# Designing an antibody against a bacterial DUF3553 domain-containing protein

Target sequence: MSIARSQLSPEQLAHKWNRRFPIGTRVRYWTGTRDKPGKVSVTKSEAQVLGGHTAVLWVEGESGCISLSHVEPIAGGAA

Starting antibody Fv (chains H: and L:, each numbered sequentially): VH: QVQLQESGPGLVKPSETLSLTCTVSGGSISGYYSSWVRQPPGKGLEWIGYISSSGIAYYNPSLKSRLTISVDMSKSQFSLTLSSATAADTAVYYCARGGLLFDVGSGDYWGQGTLVTVSS VL: DIVMTQSPLSLPVTPGEPASISCRSSQSLLHSDGYSALAWYLQKPGQSPQLLIYLASNRFSGVPDRFSGSGSGTDFTLKISRVEAEDVGVYYCMQILTLLYTFGQGTRLEIK

Modelled complex:
Amino acid sequence: MSIARSQLSPEQLAHKWNRRFPIGTRVRYWTGTRDKPGKVSVTKSEAQVLGGHTAVLWVEGESGCISLSHVEPIAGGAA
Amino acid sequence: QVQLQESGPGLVKPSETLSLTCTVSGGSISGYYSSWVRQPPGKGLEWIGYISSSGIAYYNPSLKSRLTISVDMSKSQFSLTLSSATAADTAVYYCARGGLLFDVGSGDYWGQGTLVTVSS
Amino acid sequence: DIVMTQSPLSLPVTPGEPASISCRSSQSLLHSDGYSALAWYLQKPGQSPQLLIYLASNRFSGVPDRFSGSGSGTDFTLKISRVEAEDVGVYYCMQILTLLYTFGQGTRLEIK
Repeated sequence: MSIARSQLSPEQLAHKWNRRFPIGTRVRYWTGTRDKPGKVSVTKSEAQVLGGHTAVLWVEGESGCISLSHVEPIAGGAA
Repeated sequence: QVQLQESGPGLVKPSETLSLTCTVSGGSISGYYSSWVRQPPGKGLEWIGYISSSGIAYYNPSLKSRLTISVDMSKSQFSLTLSSATAADTAVYYCARGGLLFDVGSGDYWGQGTLVTVSS
Repeated sequence: DIVMTQSPLSLPVTPGEPASISCRSSQSLLHSDGYSALAWYLQKPGQSPQLLIYLASNRFSGVPDRFSGSGSGTDFTLKISRVEAEDVGVYYCMQILTLLYTFGQGTRLEIK
């Protein structure tokens, strides 16, 4: 009998990201809906939790943080 | 029952290095961001920087060239050094854990603050 | 660099009356997830700052419900529905949208 997987908390999501991906990781990201081609950049921060609600990080070229739900690592490694 | 306490010299001569340590008791710094904030006498708050428990620091750009923040997990301490001190660095210095993006659910903990005077 | 501007800078209040403090940012603090990245702190006389409100409107644990935050984008307000003597101090707004957080100038609330 399979058990539905619990959704990870924002803290758990940030921790999971930080264990796998160093600062400088090349990513595709979206500042809006994901139905557009994403932008490409490199991360300039660890993943952090915005006010207890959303796991976020910063990338080069953006002043505001990006939700981890809108960030995907891509091949090519750190810059 | 988490408590933070700043320690270090209260008087620093110009051009010397300002150095402070924050000791965390009754809790851990593991998994939290640790911050330094300062307040010149009679003035507002200024965020100096913060550091993750893995040692990644984020600095105020206006101070970055003189600033180092470090963490010592074995002692539950994090530290601040600010080289080439001037009178403009005279302030009450606070250390903090929580009250930021990462720590809101974990509490809002500040030290009592320590005055550092930069004077001849 | 996001500039945070508070008004008024000094706010004398009679006990039991409401108080309102304004904070304006030079850029929108609205995050794509619908949250505004704005916090309010209180520094009581002789004490360290303490968090009151995060994400513009969420009261931090233990903060009395007479404190409320509102606003979105660039304009934010902290309200105290009925000021008590223990509310005296300097109130700061702070943006948390960018990697480096910045404070407003502070609003000194005093009992007149």

All the structures here were computed, and every effect on binding is a model's judgment of the predicted interface, not a measurement.

## Around the target's Gln48 and Trp58

The first variant combined H:Y50P with L:L99E and was predicted to bind worse than the starting design. H:Tyr50 had hydrogen-bonded to the target's Gln48, while L:Leu99 had rested against its Lys44 and Trp58. Proline cannot supply that hydrogen bond, and glutamate puts a charge where a hydrocarbon had been. The variant could not be placed reliably on the target, so either mutation may have been responsible. The start remained the working design.

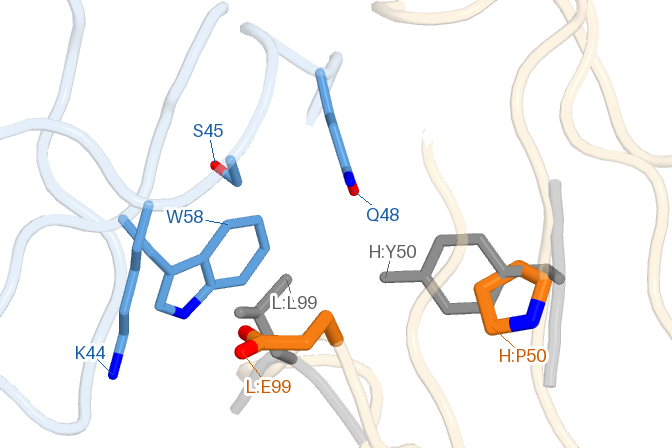
L:L99E and H:Y50P laid onto the earlier design's pose near Lys44, Gln48 and Trp58, with old side chains gray, new ones orange and target residues blue. Each close-up shows one of several predicted models, with close polar atoms joined by dashes; the text goes by what most predictions agree on, which may be fewer bonds.

H:L101P, tried alone, was predicted to be damaging and was dropped. The leucine, in CDR-H3, had only grazed the target from Val49 to Gly52, yet the proline variant had no dependable pose. With so little contact to lose, the likelier cause was proline's restriction of the loop backbone.

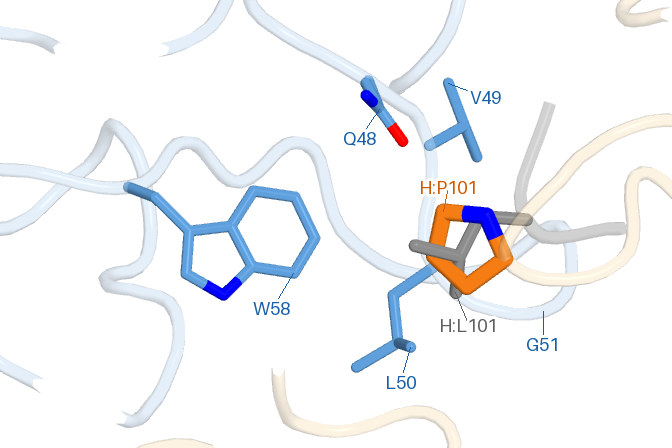
H:L101P beside the target's Gln48, Val49, Leu50, Gly51 and Trp58.

## The light-chain loops and the target's Ser63 to Ser67

Pairing H:L100I with L:L97F was predicted to be advantageous. Neither residue at H:100 made a steady contact. In CDR-L3, L:Phe97 kept the leucine's backbone hydrogen bond to Trp58 and its packing on Gly64, and added a backbone-to-backbone bond with Cys65. Nearby, L:Gln27 gained a hydrogen bond to Ser63, and L:His31 reached Val56 and the backbone of Ser67.

Glycine leaves the backbone exposed, and a flat ring can lie well against it. That may have settled the light chain more closely, although the two mutations were not tested apart. Both entered the working design.

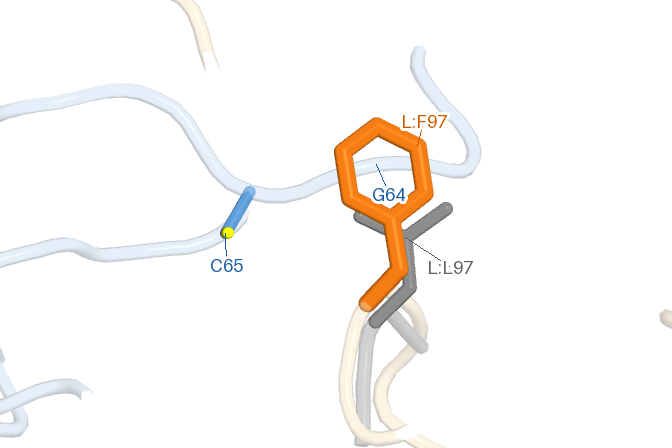
L:L97F beside the target's Gly64 and Cys65.

Next came H:D103S with L:H31L, and the pair was predicted to bind better. H:Asp103 had sat close to the target's Glu11, one negative charge against another. Serine removed the repulsion and hydrogen-bonded to that glutamate.

The CDR-L1 mutation gave up contacts. L:His31 had touched Leu50, Val56, Cys65 and Ser67, whereas L:Leu31 packed only on Leu50. L:Asp33 also lost a hydrogen bond to Ser67, and L:Leu55 lost its contact with Leu50. Charge relief is a plausible source of the gain, but leucine against leucine is a good hydrophobic match too. Both mutations were carried forward.

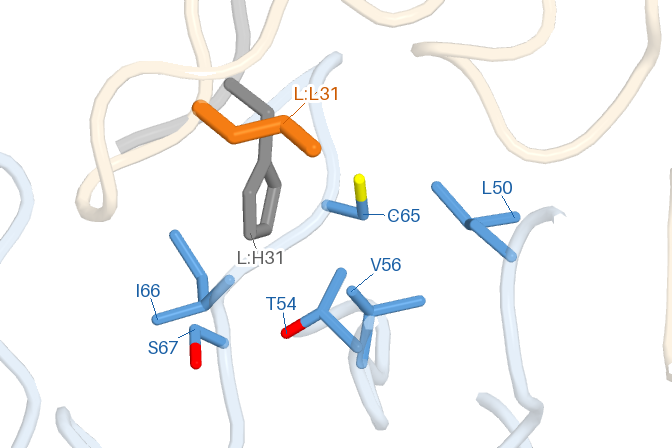
L:H31L among the target's Leu50, Thr54, Val56, Cys65 and Ser67.

## The heavy-chain loops and the target's Ser45 to Gly52

With H:Y58D and H:I100F, the antibody was predicted to bind far worse. H:Tyr58 had packed on Ser45 and hydrogen-bonded to the backbone of Glu46, and in this working design H:Ile100 made a backbone hydrogen bond with Gly51. No reliable pose emerged for the variant, and it was discarded. Aspartate lacks tyrosine's ring and reach and would bring negative charge toward Glu46, though the phenylalanine may have shared the blame.

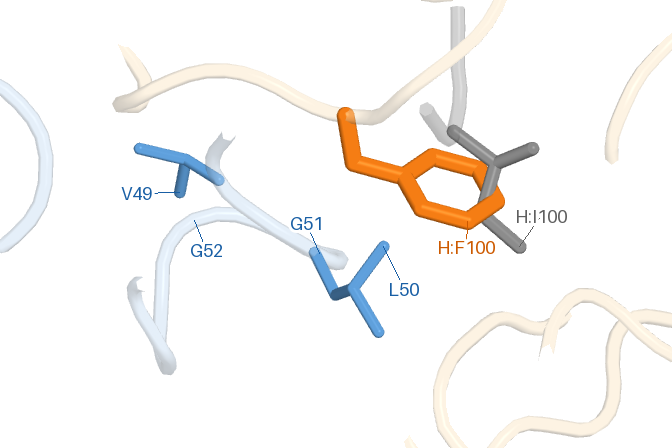
H:I100F near the target's Val49 to Gly52.

H:I56D, also accompanied by H:I100F, was predicted to be severely damaging. H:Ile56 had packed on Ile23 and Glu46, and the aspartate traded that packing for a like charge beside Glu46. H:Phe100 lost the bond to Gly51 and only skimmed Val49 to Gly51. Repulsion is a reasonable explanation, but because these two variants shared H:I100F, neither isolated the cost of an aspartate. The working design stood.

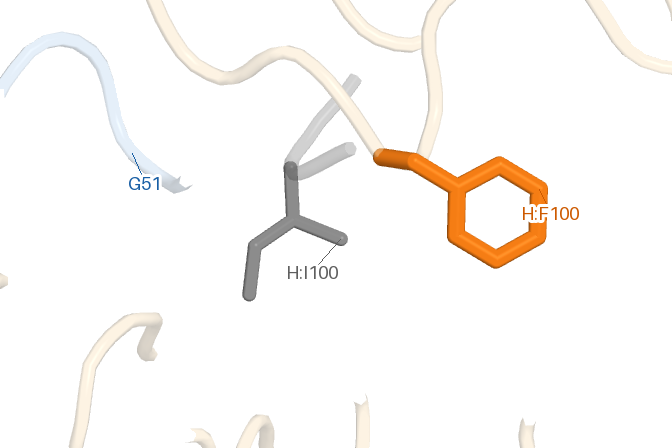
H:I100F next to the target's Gly51.

The combination of H:L101K and L:L99N was predicted to be tolerated, with no real gain, and was not kept. H:Lys101 exchanged faint contacts with Val49 to Gly51 for a faint one with Glu11, without forming a salt bridge. L:Asn99 packed on Trp58 as the leucine had.

Elsewhere, H:Tyr50, H:Ile100 and H:Phe102 gained packing on Gln48, Glu11 and His15, respectively. The H:Ser103 bond to Glu11 and the L:Thr98 contact with Ser63 disappeared, so gains and losses may have cancelled.

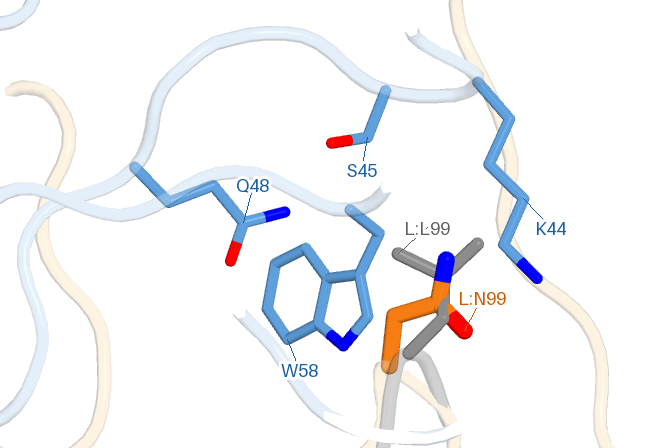
L:L99N near the target's Lys44, Ser45, Gln48 and Trp58.

On its own, H:I100M left predicted binding essentially unchanged, and isoleucine stayed. Methionine brushed Val49 and Leu50 and did not retain the backbone bond to Gly51. That bond therefore seemed dispensable, which makes its loss a poor explanation for the phenylalanine variants.

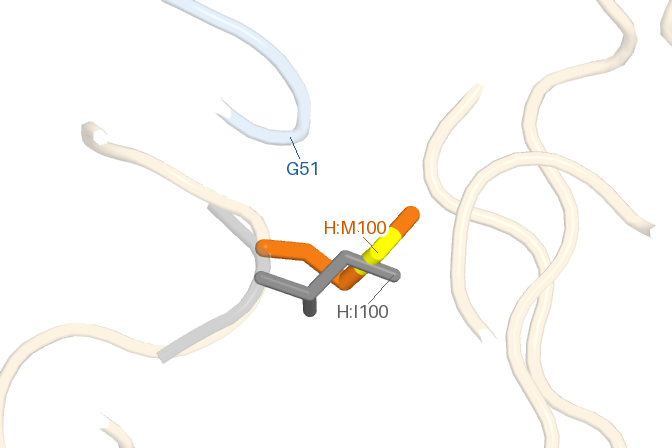
H:I100M next to the target's Gly51.

A variant carrying H:S52D and L:L99W was predicted to bind much worse and was set aside. H:Ser52 had lain at the edge of Glu46, and L:Leu99 against Trp58. The new residues had no trustworthy pose to inspect. Another acid near Glu46 could have been repelled, or tryptophan could have been too bulky for a spot that had accepted leucine and asparagine.

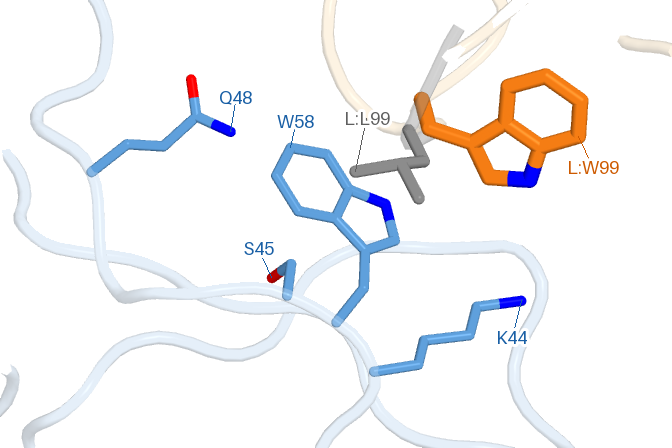
L:L99W near the target's Lys44, Ser45, Gln48 and Trp58.

H:S103N together with L:L99N was predicted to be damaging. The serine's hydrogen bond to Glu11 gave way to glancing contacts between H:Asn103 and Glu11, Val49 and Gly52, although H:Phe102 gained a backbone bond with Gly52. L:Asn99 again packed on Trp58.

Since L:L99N had been tolerated with a different partner, suspicion fell on H:Asn103, perhaps a poorer fit than the smaller serine. Neither mutation was adopted.

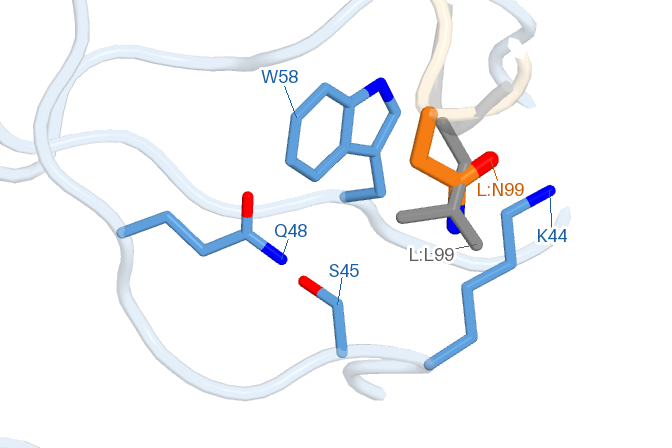
L:L99N with the target's Trp58, Lys44, Ser45 and Gln48.

For H:Y33L with H:L101F, the prediction was neutral. H:Tyr33, in CDR-H1, had hydrogen-bonded to Glu46 and packed on Gln48, while its replacement hardly reached Gln48. Meanwhile H:Phe101 packed on Gln48 and Leu50, where the leucine had been marginal, and H:Ser54 picked up a hydrogen bond to Glu46. One ring may have compensated for the loss of the other. The working design did not change.

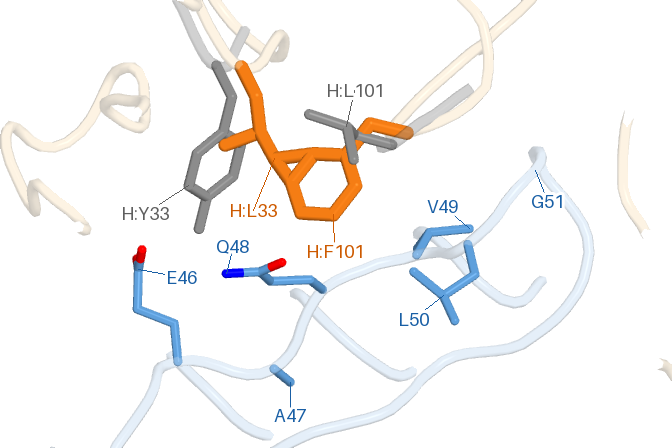
H:L101F and H:Y33L along the target's Glu46 to Gly51.

## CDR-H3 and CDR-L1 around the target's Leu50 to Thr54

H:V104I was paired with the reversion L:L31H, and the result was predicted to bind worse. Isoleucine packed on Gly51 just as valine had. Histidine recovered its contacts with Val56, Cys65 and Ser67, including the hydrogen bond, and L:Leu55 returned to Leu50. However, H:Ser103 lost its bond to Glu11.

A richer set of contacts at L:31 thus did not ensure a better prediction. The larger residue at H:104 may have shifted CDR-H3, or leucine may simply have suited L:31 better. The variant was dropped.

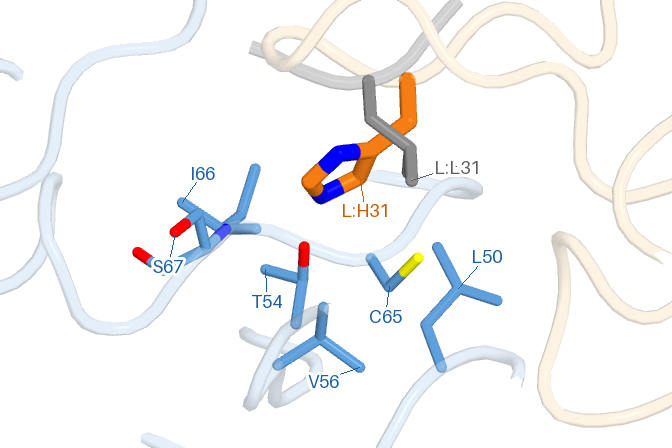
L:L31H among the target's Leu50, Thr54, Val56, Cys65 and Ser67.

H:V104W with L:L31F was also predicted to be damaging and was not retained. Tryptophan lost the packing on Gly51 and made only slight contact with Gly52, while L:Phe31 spread across Leu50, Thr54 and Cys65. The H:Ser103 bond to Glu11 vanished again. Crowding at H:104 would fit both variants, but each also changed L:31, and that bond had been lost earlier without a net penalty.

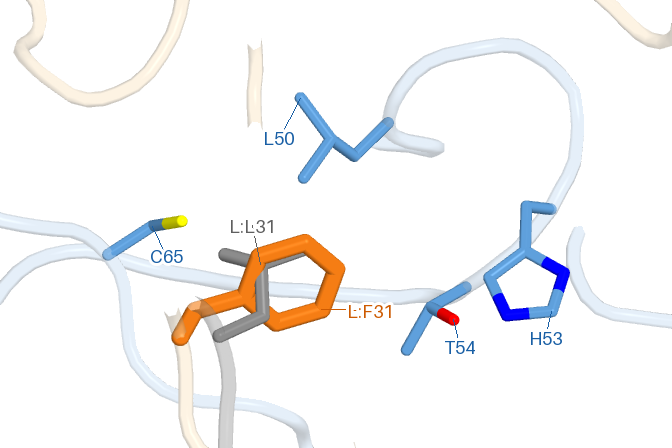
L:L31F beside the target's Leu50, His53, Thr54 and Cys65.

The variant with H:V104P and L:Y35V was predicted to be advantageous. Proline preserved the packing on Gly51, and H:Phe102 gained a backbone hydrogen bond with that glycine. L:Tyr35 had packed on His53, whereas valine only lightly touched His53 and Thr54.

Proline is compact and rigid, so here it may have held CDR-H3 in a shape that matched the target's backbone. Removing the tyrosine could also have allowed a closer approach. Both mutations joined the working design.

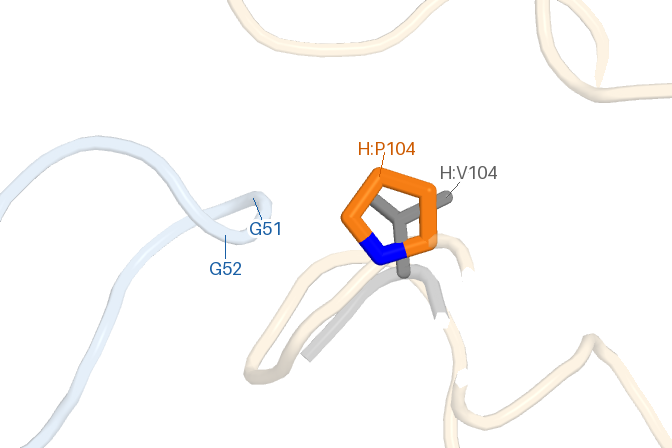
H:V104P against the target's Gly51 and Gly52.

## The Trp58 edge and the CDR-H2 face

The single mutation L:Y101K was predicted to bind better and was carried forward. This CDR-L3 tyrosine had made only faint contact with Gln48 and Trp58, and lysine merely grazed Trp58. The gain belonged to this mutation, but the contacts did not explain it.

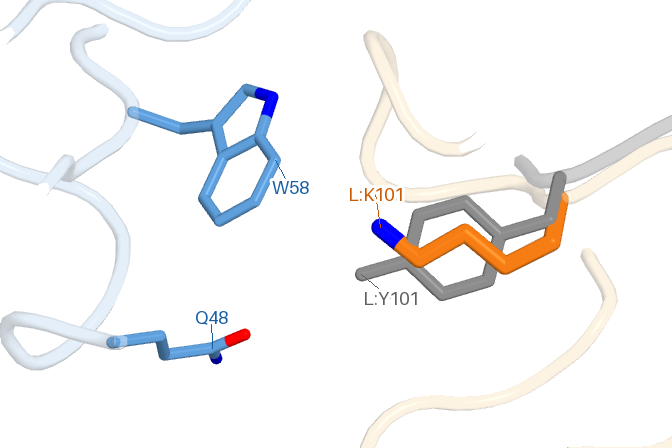
L:Y101K near the target's Gln48 and Trp58.

H:I56R and L:Q27S together were predicted to be tolerated but brought no improvement, so neither was kept. Arginine still packed on Ile23, as its long hydrocarbon stem allows, but lost the contact with Glu46 and formed no salt bridge to it. L:Ser27, shorter than glutamine, gave up the hydrogen bond to Ser63. Neither lost contact appeared essential.

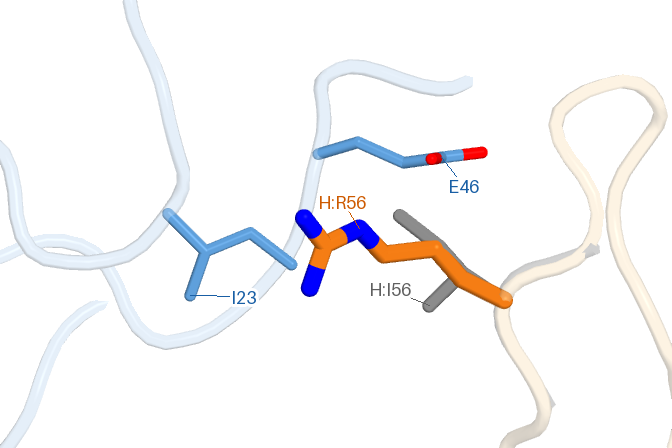
H:I56R beside the target's Ile23 and Glu46.

H:S52G made no appreciable difference to predicted binding, and serine was retained. In this working design H:Ser52 hydrogen-bonded to Glu46. Glycine made no steady contact, and H:Ile56 also lost its packing on Glu46. Removing this side chain was evidently cheap, which suggests that any harm from the earlier aspartate came from what it added.

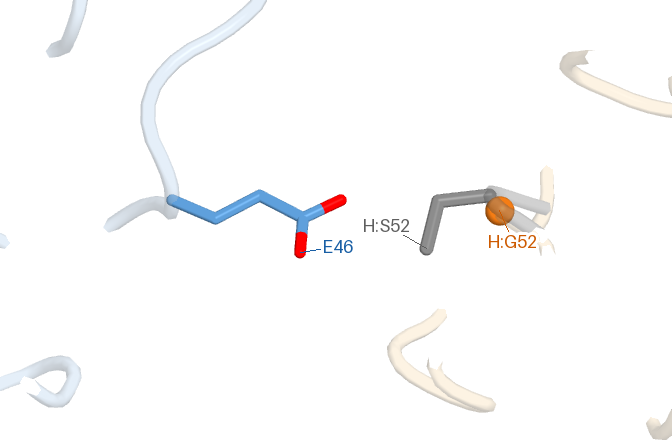
H:S52G beside the target's Glu46.

## The whole interface

The best design was the one completed by L:Y101K, which also carried H:L100I, H:D103S, H:V104P, L:H31L, L:Y35V and L:L97F. It was predicted to bind far better than the start, with a confidently modelled interface.

Its sequence: VH: QVQLQESGPGLVKPSETLSLTCTVSGGSISGYYSSWVRQPPGKGLEWIGYISSSGIAYYNPSLKSRLTISVDMSKSQFSLTLSSATAADTAVYYCARGGILFSPGSGDYWGQGTLVTVSS VL: DIVMTQSPLSLPVTPGEPASISCRSSQSLLLSDGVSALAWYLQKPGQSPQLLIYLASNRFSGVPDRFSGSGSGTDFTLKISRVEAEDVGVYYCMQIFTLLKTFGQGTRLEIK

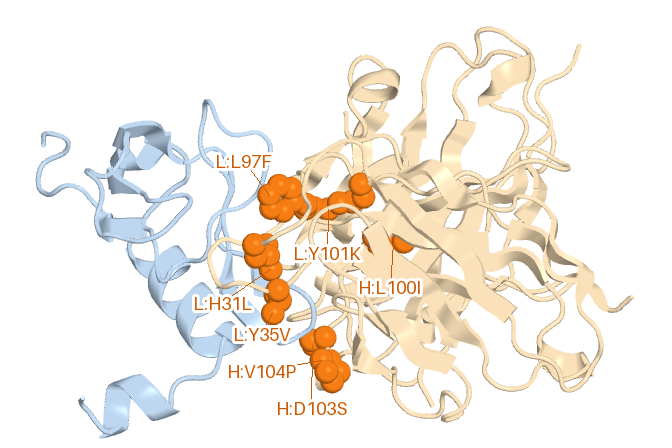
The final complex, with the target pale blue, the antibody pale orange and side chains that differ from the start as orange spheres.

The predictions favored a binder that followed the target's surface from Lys44 to Thr54 and also covered Trp58 and Ser63 to Cys65. On the heavy chain, H:Tyr33 and H:Tyr50 met Gln48, and H:Tyr58 met Ser45 and the backbone of Glu46, with tyrosine offering both a ring and a hydroxyl. H:Ile56 covered Ile23. Beside the target's glycines, the favored arrangement was a compact H:Pro104 on Gly52 and a backbone bond from H:Phe102 to Gly51.

On the light chain, the predictions favored mostly hydrophobic cover: L:Leu31 and L:Ile96 on Leu50, L:Val35 and L:Leu55 on His53, L:Phe97 on Gly64 and Cys65, and a medium-sized residue at L:99 against Trp58. L:Asp33 added a hydrogen bond to Thr54. Lysine was preferred to tyrosine at L:101, and the small, neutral serine was retained at H:103, although its bond to Glu11 was not a feature of the final interface.

The predictions argued against proline at H:101. More tentatively, because the evidence came from paired mutations, they disfavored acidic residues facing Glu46 or Glu11, replacing H:Tyr50 or H:Tyr58, and bulkier side chains at H:104 or L:99.